Target, a CENP-V/GFA domain-containing protein from Dothideomycetes: MGKGSCYCGKVSFTYEGEPLNKAICHCTDCQKISGSAYTTNIIVPVEGFNISGTPKKYSAKAATGREVTTVFCGDCGSPLWREGEMSKDTLVVRAGSLDDKGALTAAKPLAEVYTNDRAGWLGEQEGTKQFPEMF

Starting nanobody, numbered sequentially along the chain: EVQLVESGGGLVQPGGSLRLSCVGSGRFDDYIAQGWYRQAPGQEPEFLARIAFIGLLKYADSVKGRFTISRDLAKSTVYLQMDYLKPEDTAVYYCNAILSKDRRNAWGQGTQVTVSS

This is the structural model for those sequences.
């Protein structure tokens, strides 16, 4: 069981169980969406995911051809999760939005994806699988 | 070496369902992808479904909406749920994995699925 929220607190969420996976994404979409060199993510099931508040959504086709929806707080701008990126039954949650004590440390990635887009001043994270694209 | 063992094949009537299982000897992080193929007599092998290490799913158009791939990490098992089966689905079904170490494919021995009245 985990929980997270946006910067202003108007949108919050909970998820059940352990994350299915944890990854850093260096892709250019994640760079634009986050305003950062990369995103840190946990992947969780849609089943058991509960939302409080009314987030905004933006949908676009990813390079994979999948329609991917970015979900964010319309008041403070915080990106929170993405829908449809891996499958219709999972969410890619921004690990930085997690509220539990030690949550970001526990979100230590198992993999880095789109390492072809990694900023040149970043190195590989210890213990991660390195994927030039999604795999 | 990674070994993959399929089970769950058999004879089923048209419109029926089967669930195939693939137990792998590897750990979760030994695979960059796991999936299913099938081959009918005299035909080329056909890709059906794949789940990547990070969770990205892909389905062949021929089975989209009828077949569902899933995995149980605790059991080192990948499943193929097959619904609304048709005689055209008759084939030997193979579990496949792409290995993290060298990106080579590992294959199971196959399980027969026969859809017939």
């Amino acid at each position: 069981m985990g929980k997270g929220s946006c910067y202003c607190g108007k949108v919050s969420f909970t998820y059940e169980g352990e994350p299915l996976n944890k990854a850093i994404c260096h892709c250019t979409d994640c760079q634009k969406i986050s305003g950062s060199a990369y995103t840190t993510n946990i992947i969780v099931p849609v089943e058991g995911f509960n939302i409080s508040g009314t987030p905004k959504k933006y949908s676009a086709k990813a390079a994979t051809g999948r329609e991917v929806t970015t979900v964010f707080c319309g008041d403070c701008g915080s990106p929170l999760w993405r829908e449809g990126e891996m499958s219709k039954d999972t969410l890619v949650v921004r690990a930085g939005s997690l509220d539990d004590k030690g949550a970001l440390t526990a979100a230590k990635p198992l993999a880095e994806v789109y390492t072809n887009d990694r900023a040149g001043w970043l190195g590989e994270q210890e213990g991660t699988k390195q994927f030039p694209e999604m795999f | 070496e990674v070994q993959l063992v399929e089970s769950g094949g058999g004879l089923v009537q048209p419109g029926g369902s089967l669930r195939l299982s693939c137990v792998g000897s590897g750990r979760f992080d030994d695979y960059i992808a796991q999936g299913w193929y099938r081959q009918a007599p005299g035909q080329e092998p056909e890709f059906l479904a794949r789940i990547a290490f990070i969770g990205l799913l892909k389905y062949a158009d021929s089975v989209k909406g009828r077949f569902t791939i899933s995995r149980d990490l605790a059991k080192s098992t990948v499943y193929l749920q097959m619904d609304y089966l048709k005689p055209e689905d008759t084939a030997v079904y193979y579990c496949n994995a792409i290995l993290s170490k060298d990106r080579r494919n590992a294959w199971g021995q196959g399980t027969q699925v026969t859809v017939s009245s």

All structures here are modeled, and every binding outcome is a prediction drawn from them rather than a measurement.

## Candidate 1

The binder takes serine in place of both Ala33 (CDR1) and Ala52 (CDR2), which rest against target Phe135. As a result, predicted affinity falls. The model finds no reliable placement for the binder. Hydroxyls may suit this aromatic neighbor poorly, but neither change can be blamed individually.

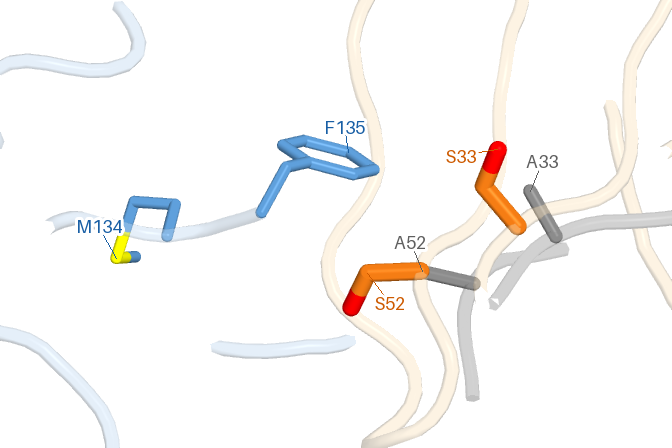
Serines at binder positions 33 and 52 near target Met134 and Phe135, with old side chains gray, new ones orange and target residues blue. Throughout, dashed lines are the polar contacts of just the one model drawn; the discussion ignores those that don't recur across predictions.

## Candidate 2

Tyrosine goes in place of binder Phe53 (CDR2), which contacts target Leu110, Ala111, Lys129 and Phe131 and makes a backbone hydrogen bond to Asn21. Against the current lead, still the starting design, the predicted outcome is a loss. Only the Leu110 contact disappears, suggesting that the added hydroxyl fits badly in a largely nonpolar site.

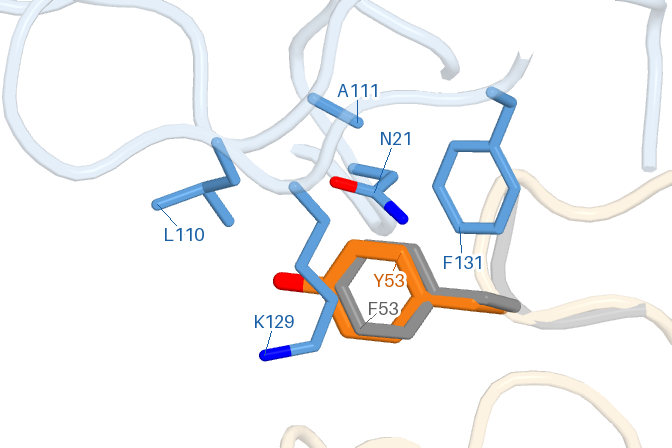
Tyrosine in place of binder Phe53, with target Asn21, Leu110, Ala111, Lys129 and Phe131.

## Candidate 3

The change is glycine in place of binder Arg103 (CDR3), which only grazes target Gln130 and Phe131. With the current lead as baseline, it sharply lowers computed affinity. No dependable complex emerges. Such light contacts do not explain this; perhaps arginine supports the loop's shape.

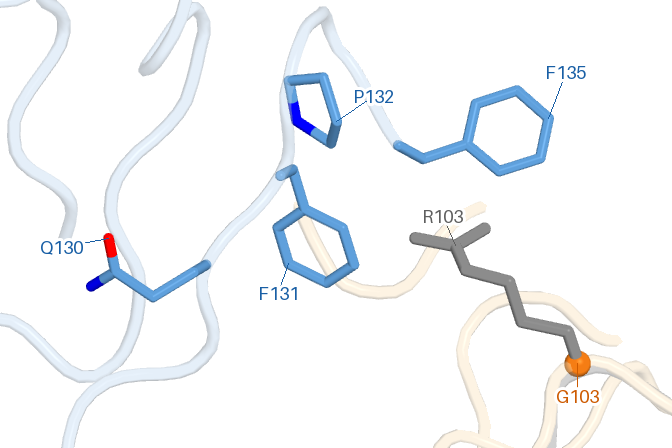
Glycine in place of binder Arg103, overlaid on the earlier pose, with target Gln130, Phe131, Pro132 and Phe135.

## Candidate 4

The binder gets lysine in place of Arg50 (CDR2), which lies against target Phe135, and phenylalanine in place of the lightly touching Arg103. The pair seems to hurt predicted binding badly. The docking is uncertain. Arginine's flat guanidinium can stack on a ring as lysine cannot, but the change at 103 could account for the loss alone.

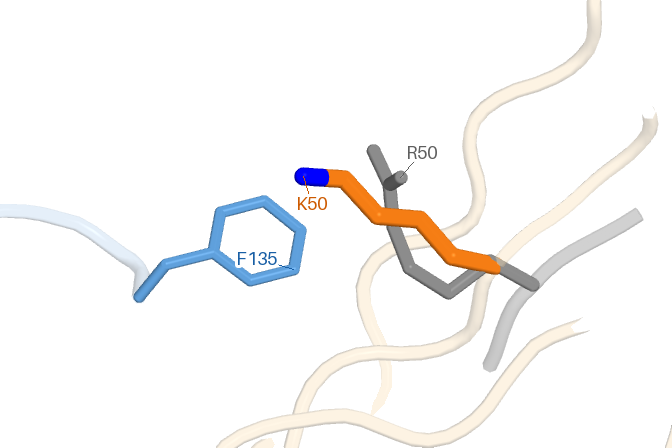
Lysine in place of binder Arg50, beside target Phe135.

## Candidate 5

Leucine stands in place of binder Phe53, the ring among target Leu110, Ala111, Lys129 and Phe131. Relative to the current lead, the modeled interaction is much weaker. The binder has no trustworthy pose. Hydrophobicity alone appears insufficient, and the site probably needs a broad, flat ring.

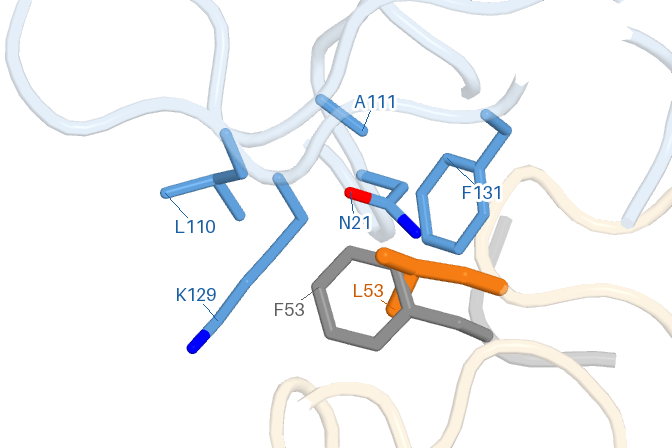
Leucine in place of binder Phe53, with target Asn21, Leu110, Ala111, Lys129 and Phe131.

## Candidate 6

Leucine in place of binder Phe53 now comes with tyrosine in place of Arg103, altering two neighbors of target Phe131. This variant is expected to bind far more loosely. Placement is again unreliable. Tyrosine evidently fails to rescue the leucine change, and its own effect is unknown.

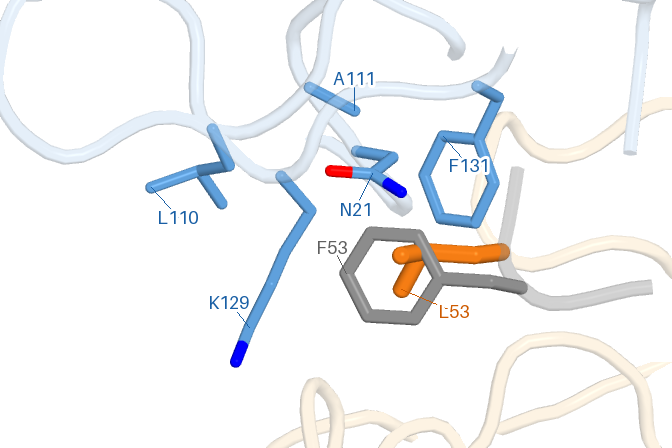
Leucine in place of binder Phe53 in this paired variant, near target Asn21, Leu110, Ala111, Lys129 and Phe131.

## Candidate 7

Proline goes in place of binder Leu57 (CDR2), which touches target Ser87, makes a backbone hydrogen bond to Arg66 and pairs main chain to main chain with Met86. As a result, much predicted affinity is lost. No convincing arrangement is found. Proline lacks an amide hydrogen and restricts the backbone, which likely disrupts that pairing.

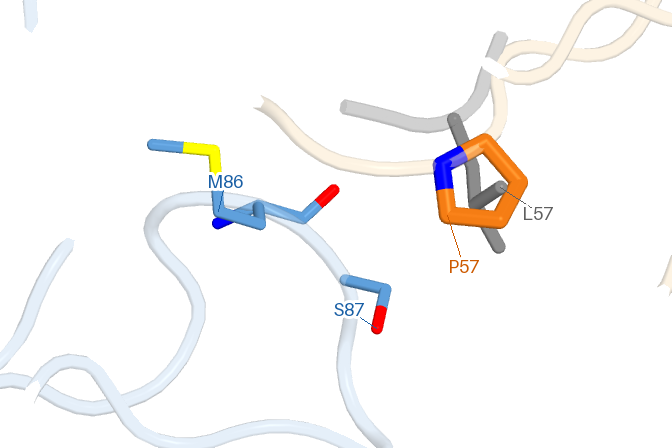
Proline in place of binder Leu57, overlaid on the earlier pose, with target Met86 and Ser87.

## Candidate 8

The change is glutamine in place of binder Lys58 (CDR2), which has no consistent contact with the target. Compared with the current lead, the computed outcome is a gain. Gln58 meets target Phe135, and a neutral amide may settle there more easily than a charge, especially with binder Arg50 beside the same ring. This becomes the current lead.

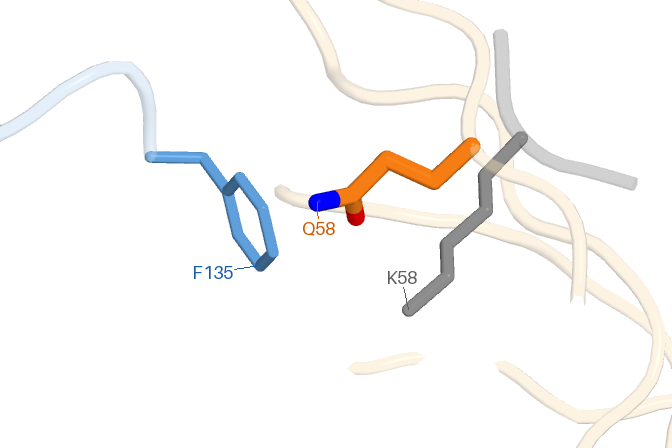
Glutamine in place of binder Lys58, beside target Phe135.

## Candidate 9

Tryptophan goes in place of binder Leu56 (CDR2), which sits against target Met86 and Met134. With the current lead as baseline, it raises predicted affinity. Trp56 keeps both methionines and reaches Phe135, although binder Ala33 slips away from Phe135 and binder Ile54 from Met134. The large indole probably covers this hydrophobic patch more fully. The change joins Gln58 in the current lead.

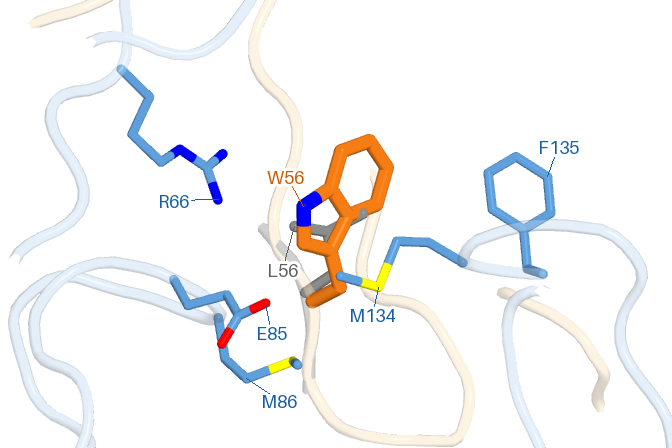
Tryptophan in place of binder Leu56, with target Arg66, Glu85, Met86, Met134 and Phe135.

## Candidate 10

The binder takes glutamate in place of Asp29 (CDR1), which makes a backbone hydrogen bond to target Lys129. This seems not to matter for predicted binding. The bond persists, plausibly because it does not depend on side-chain length. Asp29 stays.

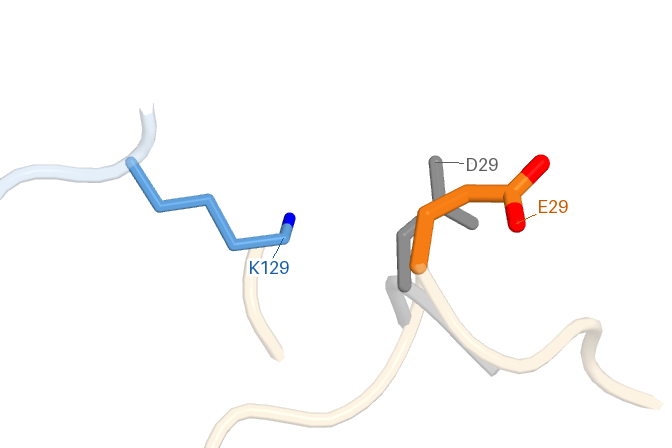
Glutamate in place of binder Asp29, beside target Lys129.

## Candidate 11

Valine stands in place of binder Ala33, which now only brushes target Phe135. Relative to the current lead, the modeled interaction is neither stronger nor weaker. Val33 presses against Phe135 while binder Ile32 loses it, so one contact apparently replaces another. Ala33 stays.

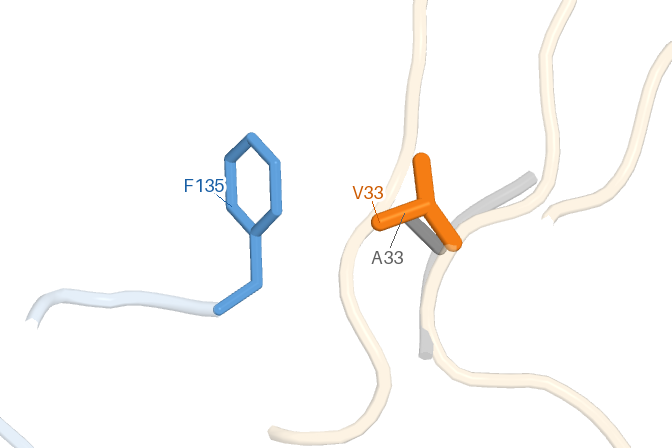
Valine in place of binder Ala33, beside target Phe135.

## Candidate 12

Leucine goes in place of binder Ala52, a neighbor of target Phe135. The variant is expected to bind more loosely. Leu52 adds contact with target Met134, while binder Trp56 leaves Phe135 and hydrogen-bonds to the backbone of target Glu85. The extra bulk probably nudges the indole from a better position.

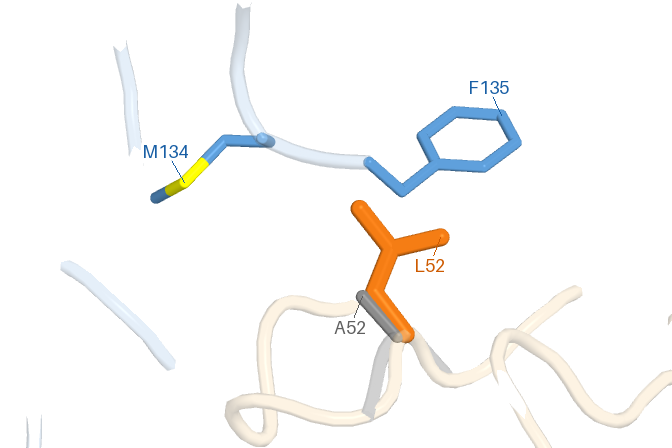
Leucine in place of binder Ala52, with target Met134 and Phe135.

## Candidate 13

The binder gets serine in place of both Ala52, against target Phe135, and Trp56, against Met86, Met134 and Phe135. As a result, predicted affinity drops steeply. Ser52 still touches Phe135, but Ser56 reaches only the methionines. Binder Ala33 and Ile54 regain their earlier contacts, while Ile32 loses Phe135. Losing the indole's surface is a plausible cause, though the changes are not separated.

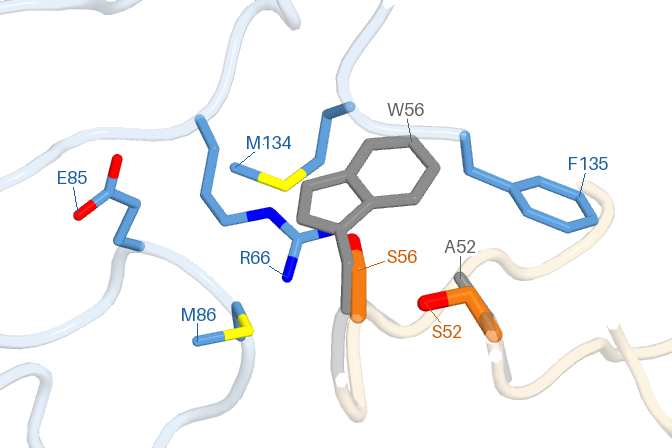
Serines in place of binder Ala52 and Trp56, with target Arg66, Glu85, Met86, Met134 and Phe135.

## Candidate 14

The change is threonine in place of binder Ile54 (CDR2), which nestles against target Met86 and Val113. Against the current lead, the computed outcome is a loss. Thr54 keeps only Met86, and binder Ala52 parts from target Phe135. The smaller, polar side chain likely underfills a hydrophobic site.

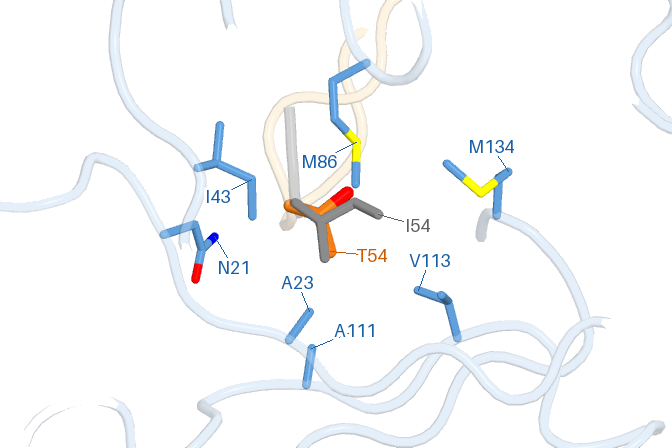
Threonine in place of binder Ile54, with target Asn21, Ala23, Ile43, Met86, Ala111, Val113 and Met134.

## Candidate 15

Phenylalanine goes in place of binder Leu57, which touches target Ser87 and hydrogen-bonds through the backbone to Arg66 and Met86. With the current lead as baseline, it greatly lowers predicted affinity. Phe57 merely skims Met86, both bonds vanish, and binder Ser100 loses its hydrogen bond to target Lys129. The ring may be too bulky to let the backbones meet.

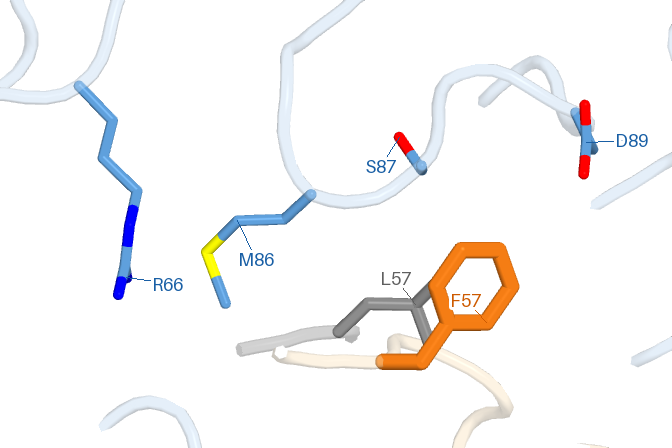
Phenylalanine in place of binder Leu57, with target Arg66, Met86, Ser87 and Asp89.

## Candidate 16

The binder takes threonine in place of Leu57, the partner of target Arg66, Met86 and Ser87, and aspartate in place of Ser100 (CDR3), which hydrogen-bonds to target Lys129. The pair seems to help predicted binding. Thr57 gives up Ser87, keeps both backbone bonds and adds a hydrogen bond to the Met86 backbone. Asp100 lies against Lys129 and forms a salt bridge with it. Either new polar interaction could explain the gain, and both changes are kept.

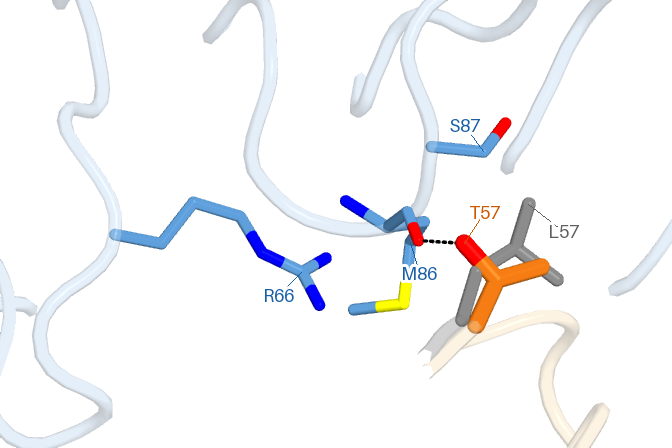
Threonine in place of binder Leu57, with target Arg66, Met86 and Ser87.

## Final design

Candidate 16 is the best overall, carrying Trp56, Thr57, Gln58 and Asp100. It is predicted to bind far better than the start, with a confidently modeled interface. Here Trp56 also reaches target Thr64 and Arg66, while Gln58 no longer shows a steady contact.

Final sequence: EVQLVESGGGLVQPGGSLRLSCVGSGRFDDYIAQGWYRQAPGQEPEFLARIAFIGWTQYADSVKGRFTISRDLAKSTVYLQMDYLKPEDTAVYYCNAILDKDRRNAWGQGTQVTVSS

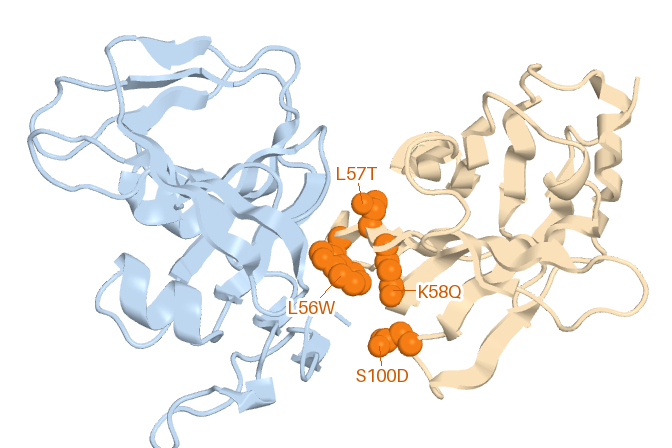
The whole final complex, with the target pale blue, the binder pale orange and side chains that differ from the start as orange spheres.

## What the target wants

The predictions favor a hydrophobic CDR2 surface: phenylalanine at binder position 53 by target Leu110, Ala111 and Phe131, isoleucine at 54 against Met86 and Val113, and tryptophan at 56 across Met86, Met134 and Phe135. Binder Ile32, Arg50 and a small Ala52 also line target Phe135, and glutamine is preferred to lysine at 58.

They also favor intact backbone bonds from binder position 57 to target Arg66 and Met86, with threonine there and aspartate at 100, facing target Lys129, supported only as a pair. Binder position 29 tolerates either acid, and 33 either alanine or valine.

The models argue against leucine or tyrosine at 53, threonine at 54, added bulk at 52, and proline or phenylalanine at 57. Binder Arg103 is best retained, since every variant replacing it is predicted to bind far worse despite its light contacts.